Our starting design is a nanobody that lays all three CDR loops against a largely helical target, a Ruminococcus protein containing a sporulation initiation factor Spo0A C-terminal domain. Every structure and outcome here comes from computation, not experiment.

The target: MKNIIKEAAKQNNVSVKEVHREIGAAIDEGMKCTDPYAIEFWKQFGGKKPTVEQFLKALSACVSSEISKA

The starting nanobody: QVQLQESGGGLVQAGGSLRLSCTVSGRTLSAYAIGWFRQAAGKGREFVAAMISHTGVAYHTDSVKGRFTISKDSAKNTMYLQMNSLKPEDTAVYYCAHGNPLVFPGRPESYDNWGQGTQVTVSS

Structure prediction before any mutation:
């Protein structure tokens, strides 16, 4: 998780703080999504905004679960 | 494999709007990244916007924030890029791309599959 953020900052020549902020803002927008799959994804956080780290962990678990189906 | 088909490009006057579509077919993960990139004549591919499917999480480059909106219809496996308040500098071939949602969405190297591109031309 922090390696993902740190690597993104390095590759894009921006601060880690800026990458973290951008992901946080993207989470805010995603939580407003009305698509049924998005609504279900966000329910795992009990109606609270996750941290960027919590979001990335949840996303990583979702991707790992789906890879076996391919 | 995953296959991508863009549509909706065309000629539009400055200030106008276009809606691009990217239809994803083939076997894909339920969680994936769809990115939009554009390439103006004589330039490299520039990141425009991306979404992580099934989350609604979206990213936009600064020059399009407030004007372009990325969205998805999960039932149709179709990603949309709504482009409003178009400017001549938005003129480019627009590509959609499919990749791993755990990598940073602004890099073309993060995407494994690409569409053929659709031309958007904005006249002044």
């Amino acid at each position: 998780m922090k390696n993902i953020i740190k690597e993104a900052a390095k590759q894009n020549n921006v601060s880690v703080k800026e990458v973290h902020r951008e992901i946080g803002a993207a989470i805010d927008e995603g939580m407003k999504c009305t698509d049924p799959y998005a609504i279900e994804f966000w329910k795992q956080f009990g109606g609270k905004k996750p941290t960027v780290e919590q979001f990335l962990k949840a996303l990583s678990a979702c991707v790992s679960s789906e890879i076996s189906k391919a | 494999q995953v296959q991508l088909q863009e549509s909706g490009g065309g000629l539009v006057q400055a200030g106008g709007s276009l809606r691009l579509s990217c239809t994803v077919s083939g076997r894909t993960l339920s969680a994936y990244a769809i990115g939009w990139f554009r390439q103006a004549a004589g330039k490299g591919r520039e990141f425009v916007a991306a979404m992580i499917s099934h989350t609604g999480v979206a990213y936009h480059t600064d020059s399009v924030k407030g004007r372009f909106t990325i969205s998805k219809d999960s039932a149709k496996n179709t990603m949309y890029l709504q482009m409003n308040s178009l400017k001549p500098e938005d003129t480019a071939v627009y590509y959609c791309a499919h990749g791993n949602p755990l990598v940073f969405p602004g890099r073309p190297e993060s995407y494994d599959n690409w569409g053929q591109g659709t031309q958007v031309t904005v006249s002044s």

Numbering runs sequentially along each chain. CDR1 rests on target E66, CDR2 covers a mostly hydrophobic patch including target A26, W42 and F55, and CDR3 reaches target A8, Q11, L59 and V63. Each round mutates the best nanobody so far, the incumbent.

We begin in CDR3 with F104Y, where the phenylalanine lies against target A8. The predicted effect is neutral. Tyrosine keeps that contact, so its hydroxyl seems tolerated but unrewarded, and F104 stays.

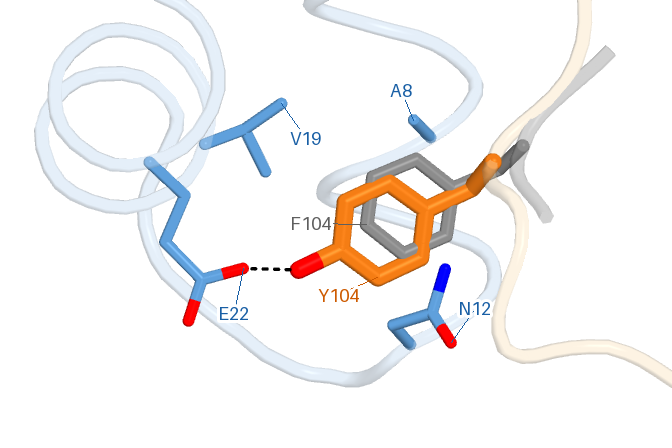
F104Y near target A8, N12, V19 and E22, with the old side chain gray, the new one orange and target residues blue. Dashes in these pictures mark polar contacts in a single prediction; some don't hold up in repeat predictions, and the text doesn't count them.

Round two is V57L, in CDR2, where valine nestles among target A26, W42 and F55. It scores below the incumbent. No reliable pose emerges; perhaps leucine is too long for the space.

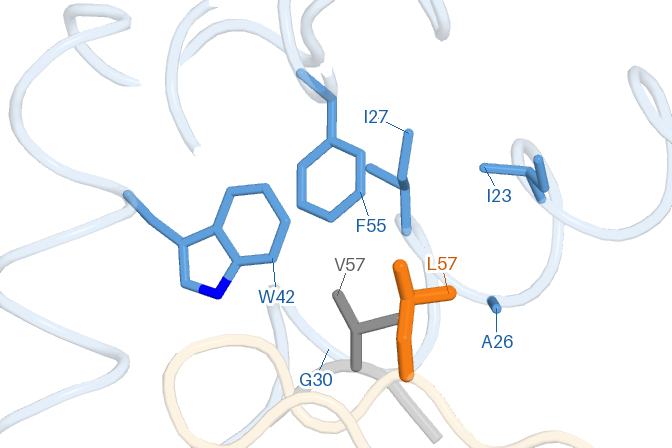
V57L with target A26, W42 and F55.

Next come R27E and F104V. R27, in CDR1, has no lasting partner, while F104 touches target A8. The pair is a poorer predicted binder. Its placement is uncertain, and we cannot separate the charge reversal from the loss of the ring.

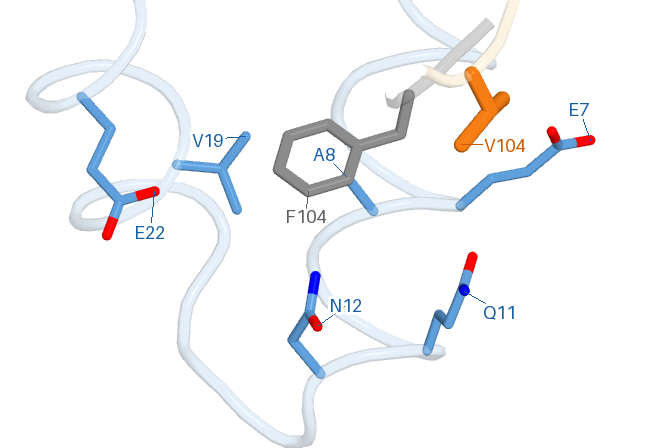
F104V with target A8, N12, V19 and E22.

G56T adds a side chain to a CDR2 glycine that grazes target E29, G30, C33 and A38. This is predicted to be harmful. With no dependable pose, we can only suspect that the loop needs glycine's compactness or flexibility.

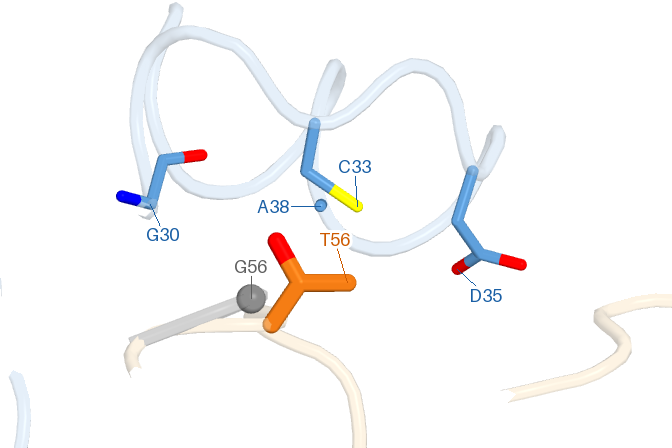
G56T overlaid on the earlier pose, near target G30, C33 and A38.

Round five combines V57I, facing target A26, W42 and F55, with L102Y, whose CDR3 leucine sits on target L59, S60 and V63. The variant is predicted to bind more weakly. It finds no convincing pose; both mutations add bulk, and either could crowd the interface.

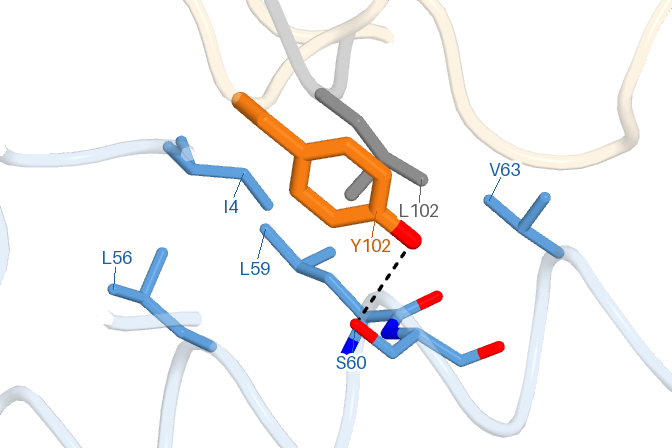
L102Y with target L59, S60 and V63.

In CDR1, A31D replaces an alanine that just brushes target L59, C62 and V63. The predicted effect is negative. The pose is unresolved, but a carboxylate would plausibly be unwelcome on this nonpolar surface, with target E66 nearby.

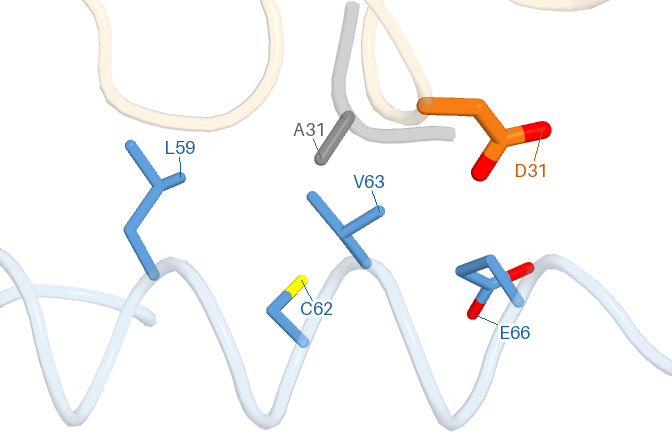
A31D overlaid on the earlier pose, near target L59, C62, V63 and E66.

A31I replaces the same lightly touching alanine. It scores above the incumbent and takes its place. Isoleucine packs against target F41, L59 and C62, probably filling hydrophobic space that alanine leaves open. The nanobody's S30 also gains a backbone hydrogen bond with target E66, and its F104 reaches target V19 and E22.

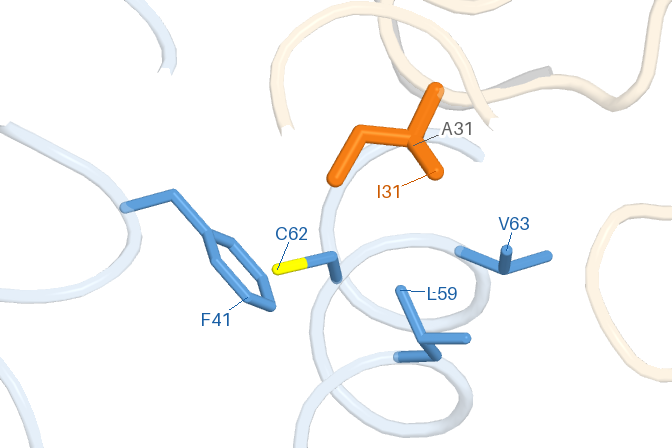
A31I with target F41, L59, C62 and V63.

Round eight pairs G56D with F104M. The glycine skims target G30, C33 and A38; the phenylalanine now lies among target A8, N12, V19, E22 and I23. Together they score far below the incumbent. No trustworthy pose remains, and the cause could be the acid in a tight spot, the missing ring, or both.

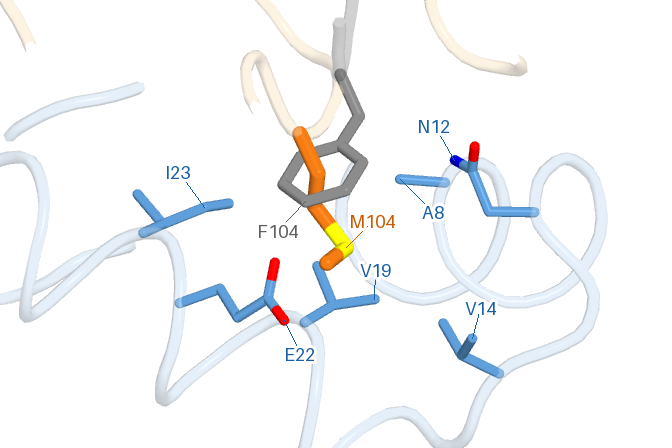
F104M with target A8, N12, V19, E22 and I23.

G106K changes a CDR3 glycine with no regular target contact. This is a better predicted binder, and we carry it forward. The lysine forms a salt bridge with target E22, the likely source of the gain. That comes despite nanobody I31 slipping off target F41 and L59, and nanobody P101 loosening from target V63.

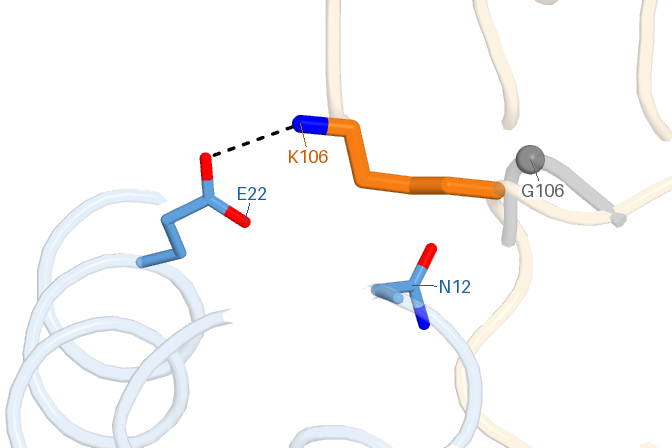
G106K with target N12 and E22.

Now we take V57A and N100T together. The valine contacts target A26, W42 and F55, while N100, in CDR3, has no consistent partner. The predicted effect is strongly negative. Alanine retains only target F55, threonine finds no partner either, and nanobody F104 loses target I23. This round alone cannot tell us which mutation matters.

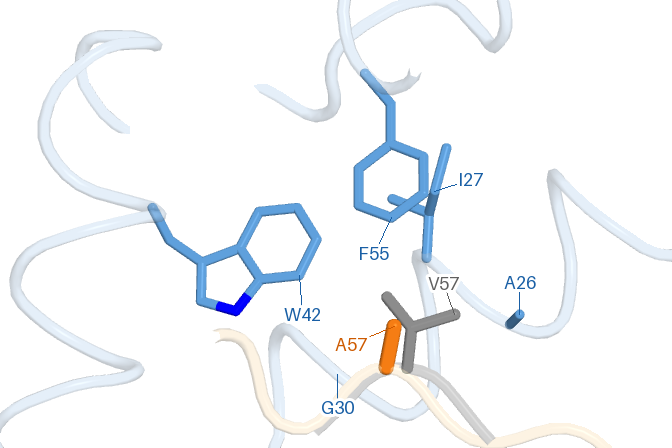
V57A with target A26, W42 and F55.

Round eleven makes V57A by itself, shortening that same valine. It is predicted to be harmless, scoring about level, so the incumbent stands. Alanine holds target A26 and F55, and a new backbone hydrogen bond between nanobody A58 and target A26 may offset losing target W42. The previous drop therefore points to N100T, alone or in combination. Perhaps the asparagine supports the loop's shape; its contacts offer no explanation.

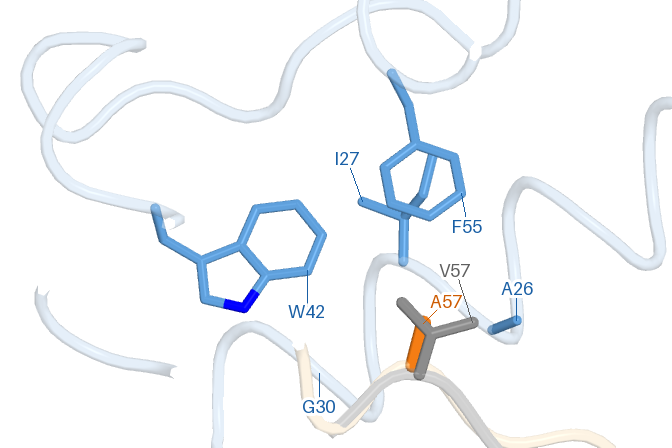
V57A with target A26, I27, W42 and F55.

Y59N swaps out the CDR2 tyrosine that covers target I23 and A26. The result is a much poorer predicted binder. Asparagine scarcely reaches target A26, and nanobody F104 loses target V19 and I23. A small polar group apparently cannot replace the ring's broad hydrophobic face.

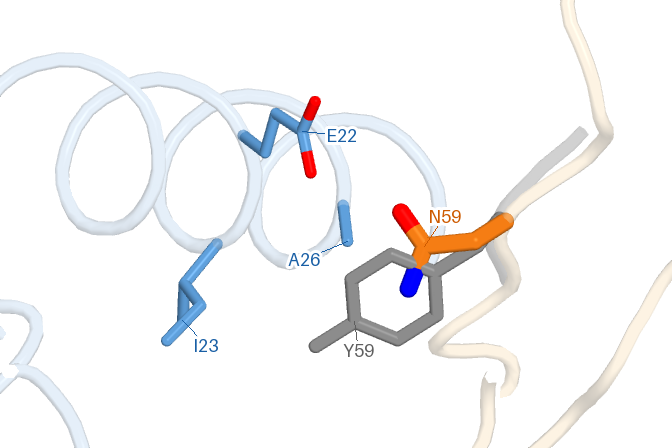
Y59N with target E22, I23 and A26.

With I31A, we restore alanine where isoleucine now leans on target C62. This is predicted to bind more weakly than the incumbent. Alanine only grazes target L59, C62 and V63, and nanobody S30 loses its backbone hydrogen bond with target E66. Hydrophobic bulk here seems to help seat CDR1.

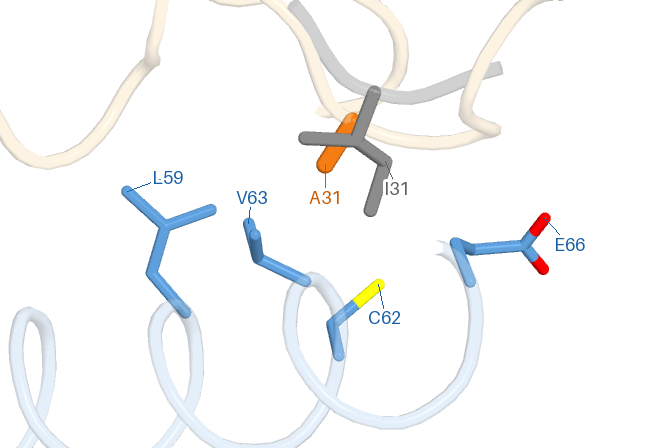
I31A with target L59, C62, V63 and E66.

V57T exchanges a methyl for a hydroxyl in the valine facing target A26, W42 and F55. It scores below the incumbent. Threonine keeps those partners, though other contacts fall away, including nanobody I52 with target F55. Since the smaller alanine is tolerated, the likely cost is burying a polar group.

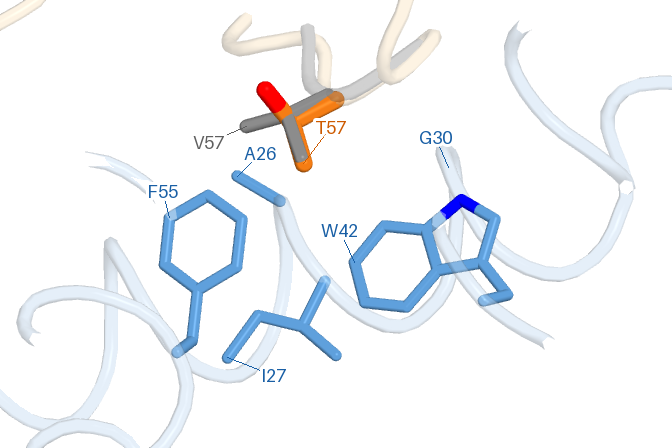
V57T with target A26, W42 and F55.

P101K replaces a CDR3 proline in glancing contact with target L59 and V63. It is predicted to be very harmful. No credible pose results; the loop may need proline's rigidity, or a charge may suit this hydrophobic surface badly.

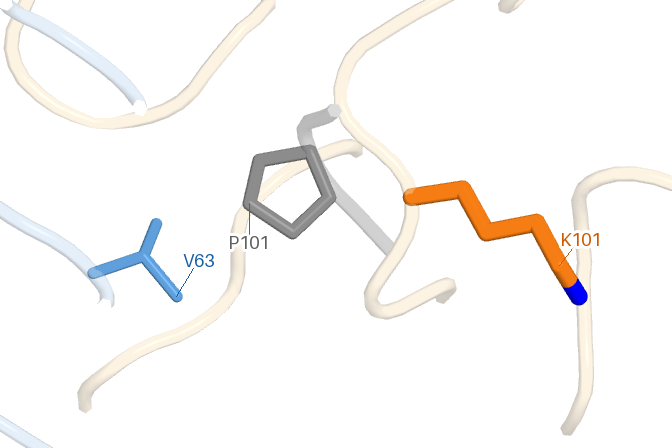
P101K overlaid on the earlier pose, near target V63.

Round sixteen brings S30H and S110D. S30, in CDR1, hydrogen bonds with target E66, while S110, in CDR3, has no stable contact. The pair is predicted to bind more tightly and becomes the incumbent. Histidine packs against target Y37 and keeps the backbone hydrogen bond with target E66; aspartate merely brushes target Q11. Nanobody I31 trades target C62 for V63 and E66, adding a backbone hydrogen bond with the latter. Ring packing could explain the gain, but neither mutation is tested alone.

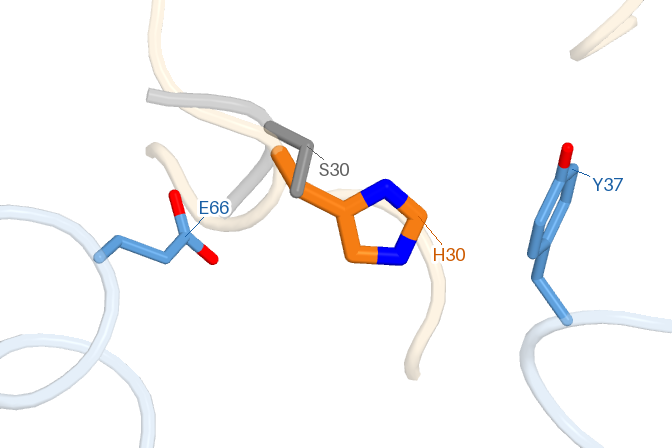
S30H with target Y37 and E66.

The best design, then, carries S30H, A31I, G106K and S110D. It scores far above the start, with a confidently predicted interface.

Its sequence: QVQLQESGGGLVQAGGSLRLSCTVSGRTLHIYAIGWFRQAAGKGREFVAAMISHTGVAYHTDSVKGRFTISKDSAKNTMYLQMNSLKPEDTAVYYCAHGNPLVFPKRPEDYDNWGQGTQVTVSS

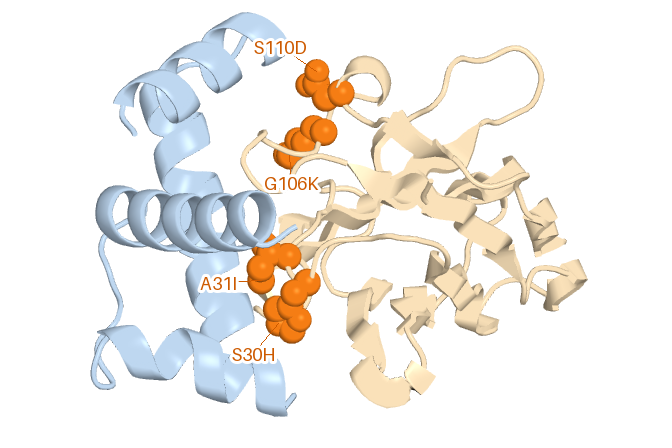
The final complex, with the target pale blue, the nanobody pale orange and side chains that differ from the start as orange spheres.

So what does this target want? The predictions favor hydrophobic coverage with a well-placed charge alongside. On the nanobody, that means a substantial nonpolar side chain at 31, near target V63, a small nonpolar one at 57, against target A26 and F55, and an aromatic ring at 59, over target I23. Lysine at 106 complements target E22. An aromatic at 104, leucine at 102, and the H30 and D110 pair also belong to the best interface, though their individual contributions are less certain.

The predictions argue against an acid at 31, extra length or polarity at 57, and a small polar residue at 59. They also favor leaving G56, P101 and probably N100 alone: these nanobody residues touch the target little, yet every variant that alters them is a poorer predicted binder.